The starting design was a 94-residue helical minibinder, modelled with two helices and their connecting loop lying against bacterial FabZ (3-hydroxyacyl-[acyl-carrier-protein] dehydratase), an enzyme of fatty acid synthesis.

Target sequence: MTLEILDIMKLLPHRYPFLLVDRIEDLEPGKRAVGIKNVTINEPFFQGHYPGHPIMPGVLIIEAMAQVGGAVAAITAGDKDDQVPYFTGINKARFRRPVGPGDVLQLQLELLSSRRGLFVFSGKAYVDGNLVAEAELKAVFAPRSQD

Starting binder: GRLARFSDDELREIDAALTRAHDELRASHPNVPDGLGPLTPDEVRAAVEEVLPERLREKLGYRYSHAIPMVALAVVMRGQYDIYRELFRVELRQ

Structure prediction before any mutation:
Amino acid sequence: MTLEILDIMKLLPHRYPFLLVDRIEDLEPGKRAVGIKNVTINEPFFQGHYPGHPIMPGVLIIEAMAQVGGAVAAITAGDKDDQVPYFTGINKARFRRPVGPGDVLQLQLELLSSRRGLFVFSGKAYVDGNLVAEAELKAVFAPRSQD
Amino acid sequence: GRLARFSDDELREIDAALTRAHDELRASHPNVPDGLGPLTPDEVRAAVEEVLPERLREKLGYRYSHAIPMVALAVVMRGQYDIYRELFRVELRQ
């Protein structure tokens, strides 16, 4: 199953500049998916004091994985209105290679367990078949926090 | 790569500074739905520059530019700052 950007925007409340996933491919509800992020020179996170060194922040690679996981969880749960992933833990985070403009991130998410609304995913990010980042993500999905 | 290493005291100073920047931005943006309204990269950069000494910004190198989107994301995703900060620290140590 493939989700295009407008499908993703119905599942997730994230918008510019915090929506980081362009497309989701190979979605198997309750199992796995592959998110696609095209990394361009025009990303807002390349603004800064070091314009000659455009490397994507590792935090945002992990956040993009969580957004793919959120879409998997939302489809699996069925009827859901604008729920966001709230991390309860991240384990074994590794950043192995830099990611920059011109790269296409393939964000491979596999659901490891789901219990009482707690989801655990294995996340691995690839560029051109090379592992660039990985982590184990623990999250709950809830309406956005309110004051 | 050849990125500078940080002492535990330097990491604590960076964490404290970024926490102050986050808390100030959070206080000035209390009801921003979907995290996009008036919060810009320039606002976040200004807040971080106010509290993070130039010597640490220079030592961070290009990773200083990674703190900006981390703080921005943490402002719009309530309750997630500690996790995003830890990811940033993992990146700094690798």

The binder's fourth helix ran from the target's Tyr50 and Ile55 across to Phe18, while its fifth helix covered a hydrophobic patch that included target Val59, Ile62, Phe87, Ile90 and Phe95. All structures and outcomes here were computed, with binding predicted from how a model scored the interface. Each round was made on the best design so far, called the baseline, and compared with it.

## Round 1: R26E + L36F + Q80N

The binder's Arg26, in the first helix, had no steady partner. In its loops, Leu36 rested on target Arg15, and Gln80 lay against target Tyr86 and Phe87, hydrogen bonding to the Phe87 backbone.

The variant scored far below the baseline and could not be placed reliably. The shorter asparagine may have failed to reach that backbone, but the three swaps were not separated.

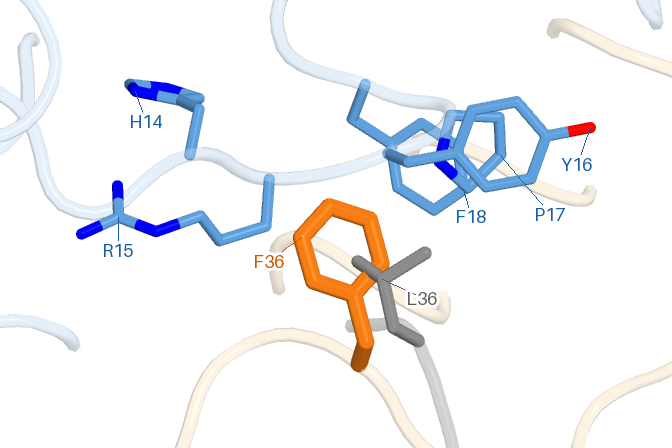
L36F laid onto the earlier pose, with the old side chain gray, the new one orange, and target His14 to Phe18 blue. Here and below, any dashes link polar atoms that lie close in one sampled model; the text follows the consensus of the predictions, so the two can differ.

## Round 2: L36I + L73F + L87K

Three binder leucines changed: Leu36 by target Arg15, Leu73 of the fourth helix against target Phe18 and Glu63, and Leu87 of the fifth against target Val59, Ile62 and Ile90.

The predicted effect was strongly negative, and the binding mode became uncertain. A charged lysine among three aliphatic side chains is a plausible cause, though either other swap could have contributed.

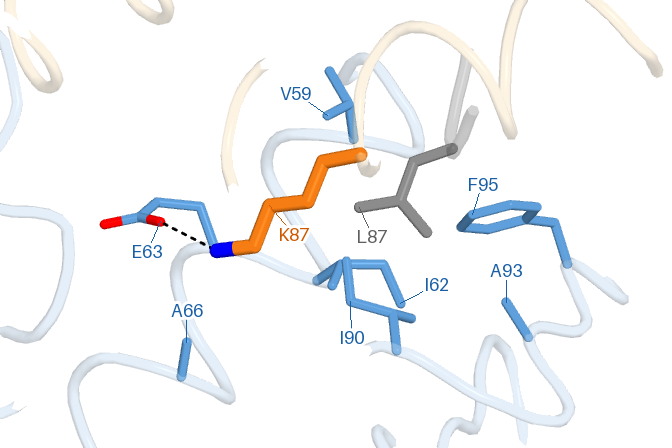
L87K among target residues including Val59, Ile62, Glu63 and Ile90.

## Round 3: E49L + Y62S + Q94W

Glu49, in the binder's second helix, hydrogen bonded to target His49, and Tyr62, in the fourth, covered target Tyr50, His53 and Ile55. The binder's last residue, Gln94, touched target Arg94 and bonded to the Phe95 backbone.

Together the swaps were predicted to diminish binding sharply. No dependable complex emerged, perhaps because an aromatic contact and two polar side chains were replaced at once.

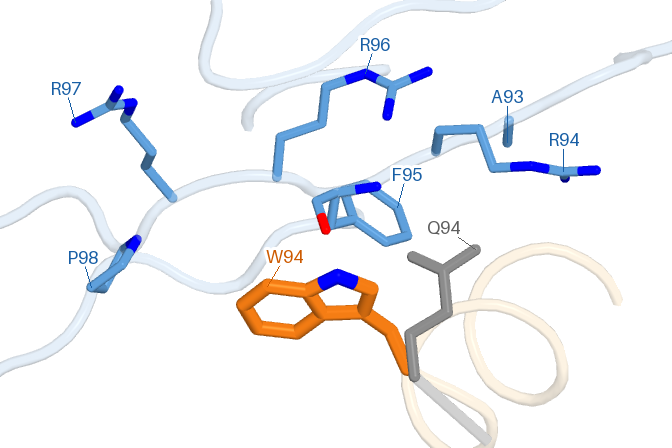
Q94W beside the target stretch from Ala93 to Pro98.

## Round 4: R78G

Arg78, in the loop between the binder's fourth and fifth helices, hydrogen bonded to the backbone of target Ser145.

Glycine was inferior by the score, and the binder's placement was unclear. Removing the side chain probably cost that bond and may also have loosened the loop.

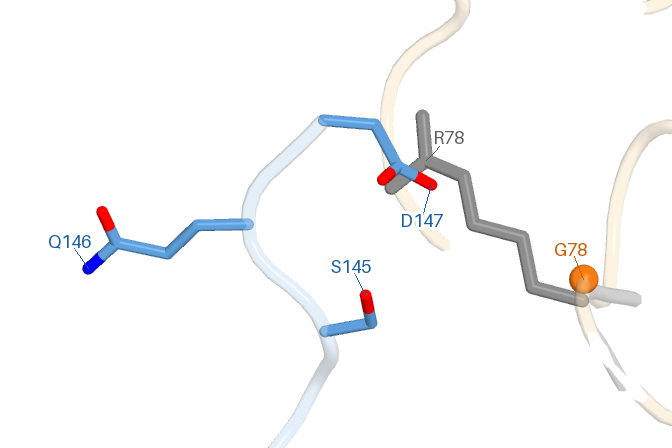
R78G near target Ser145, Gln146 and Asp147.

## Round 5: Q80I

This swap altered only binder Gln80, the loop residue that lay on target Tyr86 and Phe87 and bonded to the latter's backbone.

It scored far below the baseline, with no trustworthy pose. Isoleucine can pack against aromatic rings, but its side chain cannot hydrogen bond, which suggests that glutamine's polar tip or its reach mattered.

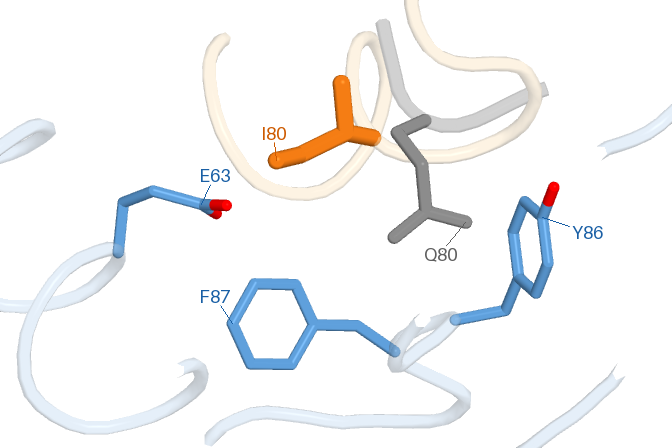
Q80I laid onto the earlier pose, with target Glu63, Tyr86 and Phe87.

## Round 6: G35A + Q80H + F88L

The binder's loop residue Gly35 grazed target Phe18 and Arg144, and its fifth-helix Phe88 grazed target Val59. Binder Gln80 held its bond to the target's Phe87 backbone.

The predicted effect was heavily negative, leaving no reliable contacts to inspect. Histidine may not reproduce glutamine's hydrogen bond geometry, although the other swaps cloud that reading.

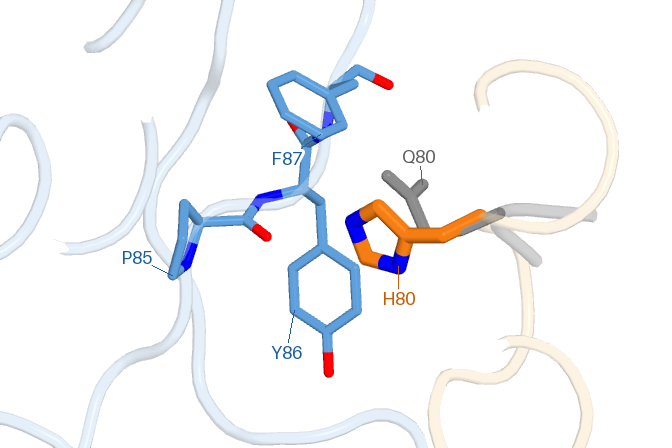
Q80H laid onto the earlier pose, with target Pro85, Tyr86 and Phe87.

## Round 7: F88Y

Binder Phe88, only lightly in contact with target Val59, received a hydroxyl group.

The swap was predicted to boost binding, and it entered the baseline. Tyr88 still only brushed Val59, while new packing appeared elsewhere, between binder Asp34 and target Arg144 and between binder Gln94 and target Phe95. The local contacts did not explain the gain.

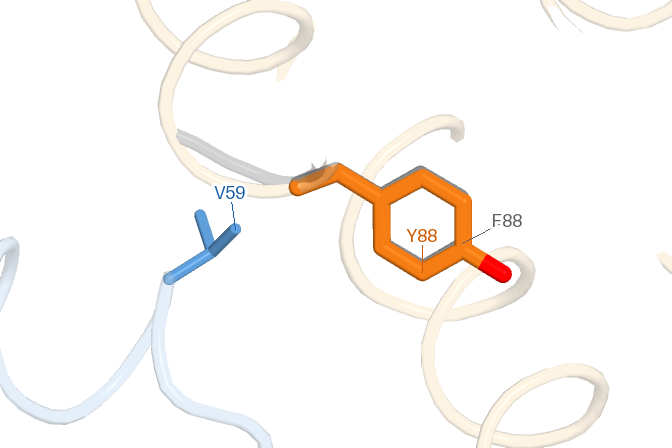
F88Y beside target Val59.

## Round 8: Y62L + A72R + L87I

On the binder's fourth helix, Tyr62 lay across target Tyr50, His53 and Ile55, and Ala72 just reached target Phe18. Binder Leu87 sat against target Val59, Ile62 and Ile90.

This combination was far inferior by the score and gave no settled pose. Losing the tyrosine ring or introducing a long, charged arginine could have been responsible, but this round isolated none of the swaps.

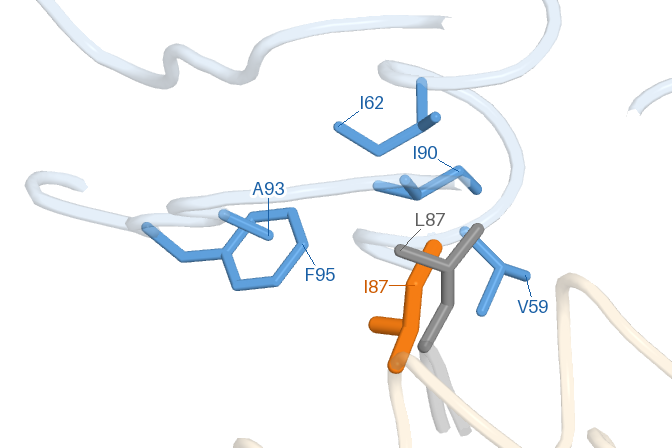
L87I with target Val59, Ile62, Ile90, Ala93 and Phe95.

## Round 9: R26E + G35A + E91D

In the current baseline, binder Arg26 formed a salt bridge with target Asp147, and binder Gly35 skimmed target Arg15 and Phe18. Glu91, on the binder's fifth helix, bonded to the target's Gly58 backbone and leaned on Phe95.

Predicted binding was greatly diminished, and the complex was poorly defined. The charge reversal could have repelled Asp147, and the shorter aspartate could have fallen short of Gly58.

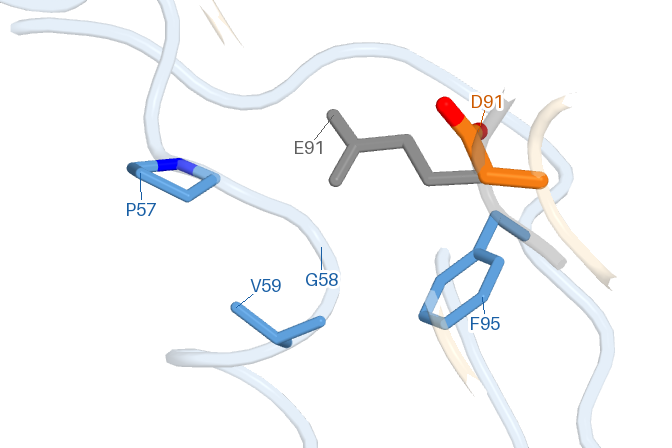
E91D with target Pro57, Gly58, Val59 and Phe95.

## Round 10: D34Y

Asp34, in a binder loop, rested against target Arg144.

Tyrosine scored above the baseline and was carried forward with F88Y. It kept the Arg144 contact and also reached target Pro13, His14 and Val84. The ring probably covered nonpolar surface that a small, charged aspartate could not use.

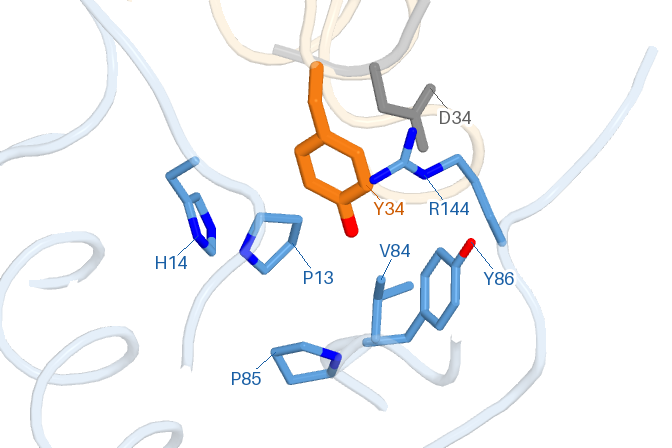
D34Y with target residues including Pro13, His14, Val84 and Arg144.

## Round 11: V90L

Val90, toward the end of the binder's fifth helix, touched target Ala93 and Phe95.

The predicted effect was strongly negative, and the model found no convincing placement. The longer leucine may have fitted poorly as this version of the binder sat, but there were no contacts to confirm it.

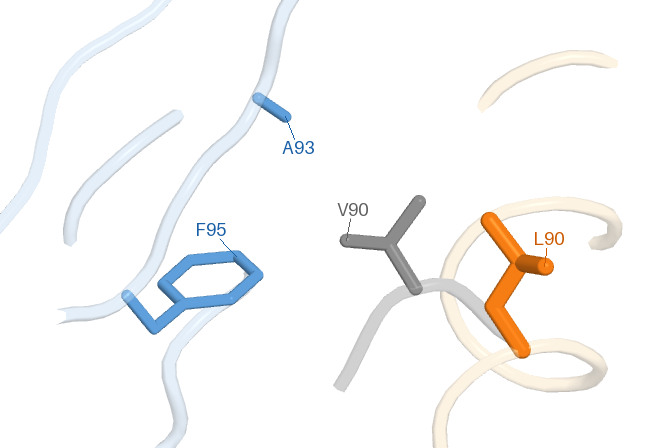
V90L beside target Ala93 and Phe95.

## Round 12: P69A + A72Q + V90L

In the binder's fourth helix, Pro69 contacted target Phe45 and Leu60, and Ala72 contacted target Phe18. Binder Val90 still faced target Ala93 and Phe95.

The trio was superior by the score, and all three swaps joined the baseline. Ala69 now met target Pro57, Gln72 stayed on Phe18, and Leu90 kept both of valine's partners, while binder Tyr34 lost target Arg144.

Since V90L alone had scored so poorly, its effect evidently depended on context. Replacing proline may have relaxed the helix and let the binder settle with room for leucine, but no single swap can be credited.

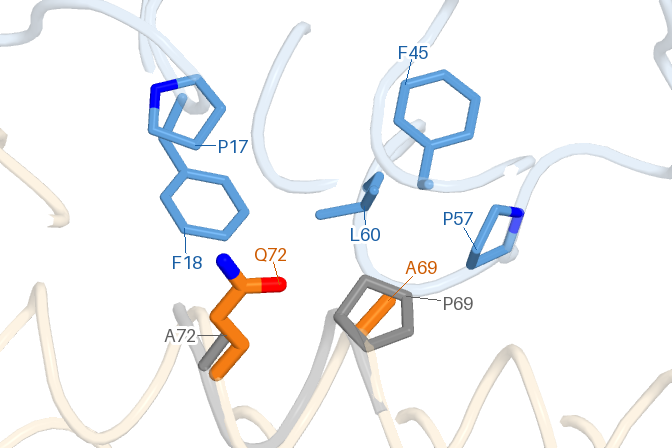
P69A + A72Q with target Pro17, Phe18, Phe45, Pro57 and Leu60.

## Round 13: S65V

Ser65, in the binder's fourth helix, made no lasting contact with the target.

Valine scored far below the baseline, without a reliable pose. No lost contact accounted for this, though a beta-branched side chain might have crowded its neighbours or strained the helix.

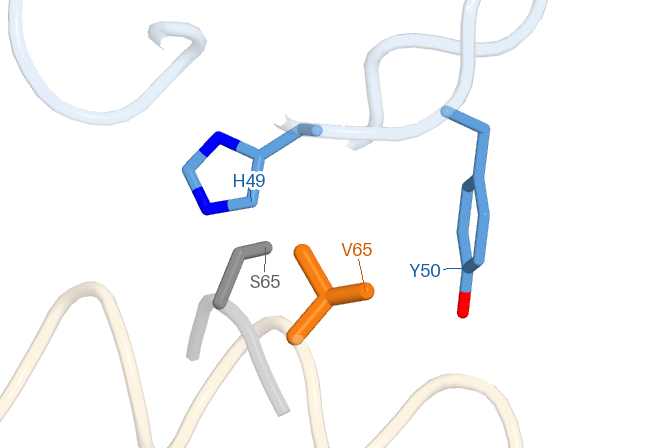
S65V near target His49 and Tyr50.

## Round 14: H66V + I83A + L90S

The binder's fourth-helix His66 bonded to the target's Ile55 backbone and nestled against Ile55 and Pro57. On its fifth helix, Ile83 touched target Phe87 and Ile90, and Leu90 touched target Ala93 and Phe95.

These swaps were predicted to diminish binding severely, and the pose was unresolved. Giving up a hydrogen bond while trimming two hydrophobic side chains probably removed too much of the interface.

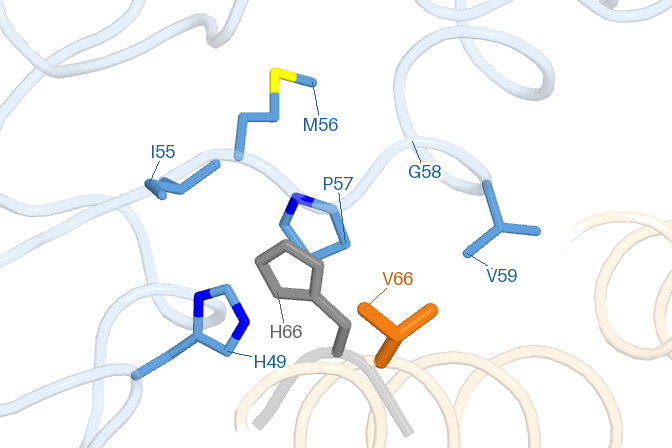
H66V with target His49 and Ile55 to Val59.

## Round 15: L87I

Binder Leu87, seated on target Val59, Ile62 and Ile90, was now changed alone.

The result scored about level with the baseline and was not kept. Ile87 retained those partners and added target Phe95, but binder Ile83 lost target Ile90, and binder Leu90 lost target Ala93 and Phe95. Gains and losses apparently cancelled. This also made Y62L or A72R the likelier problem in round 8, although that baseline differed.

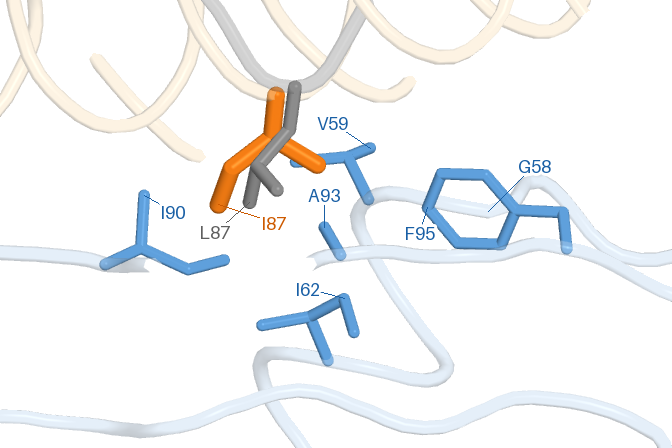
L87I with target residues including Val59, Ile62, Ile90 and Phe95.

## Round 16: E58G

Glu58, in the binder's third helix, made only glancing contact with target Tyr50.

The predicted effect was roughly neutral, so the baseline stood. Glycine had no steady partner, suggesting that the glutamate had contributed little.

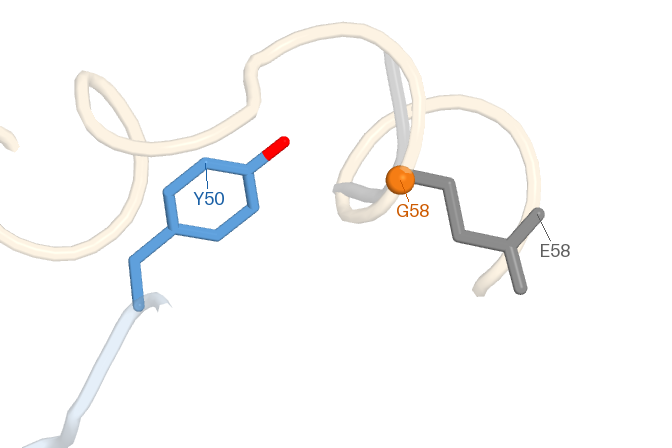
E58G near target Tyr50.

## Round 17: Y34F

The binder's loop residue Tyr34 lay on target Pro13 and Val84 and hydrogen bonded to the Pro85 backbone.

Predicted binding was essentially unchanged, and tyrosine stayed. Phenylalanine gave up the bond but contacted target Pro13, His14 and Val84, so the ring probably supplied most of the benefit here.

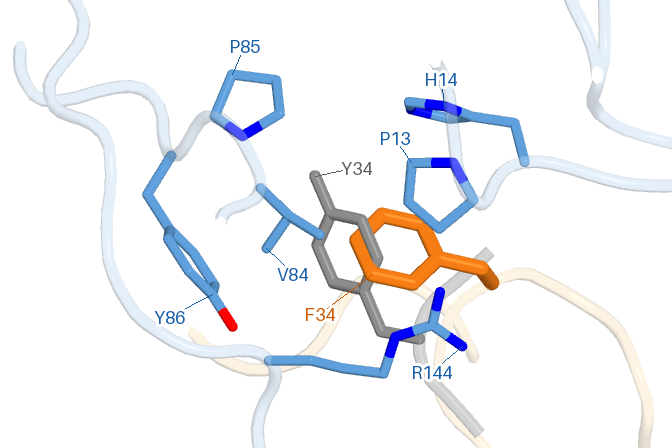
Y34F with target residues including Pro13, His14, Val84 and Pro85.

## The resulting design

The best design carried D34Y + P69A + A72Q + F88Y + V90L. It scored far above the start, and its interface was predicted with confidence.

Final binder: GRLARFSDDELREIDAALTRAHDELRASHPNVPYGLGPLTPDEVRAAVEEVLPERLREKLGYRYSHAIAMVQLAVVMRGQYDIYRELYRLELRQ

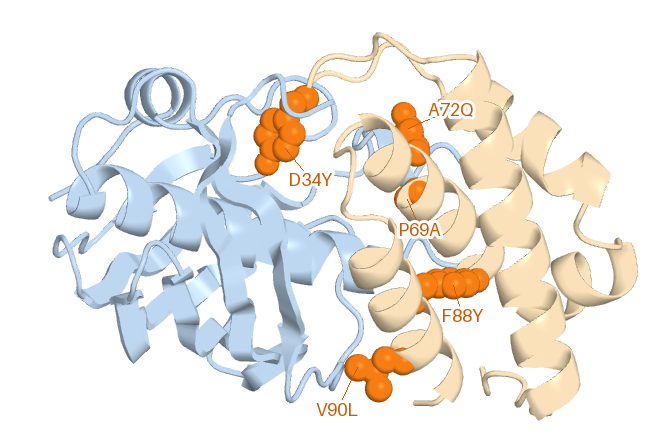
The final complex, with the target pale blue, the binder pale orange and the changed side chains as orange spheres.

The predictions favored a binder with hydrophobic side chains at 83, 87 and 90, facing the target's Val59, Ile62, Phe87, Ile90 and Phe95. Either leucine or isoleucine served at 87, whereas leucine at 90 was accepted only alongside P69A + A72Q. An aromatic ring at binder position 34 extended the interface onto target Pro13 and Val84, and tyrosine was preferred to phenylalanine at 88. Binder Leu73 and Val76 covered target Phe18, and binder Tyr62 covered target Ile55, though none was tested alone.

Around this packing, the favored design kept polar side chains that reached the target's backbone: binder Gln80 to Phe87, His66 to Ile55, and Glu91 to Gly58. The evidence was clearest for Gln80. The predictions argued against isoleucine at binder position 80, glycine at 78 and valine at 65. Less certainly, since these came in combinations, they also disfavored a charge at 87 and smaller side chains at 62, 66, 83 and 91.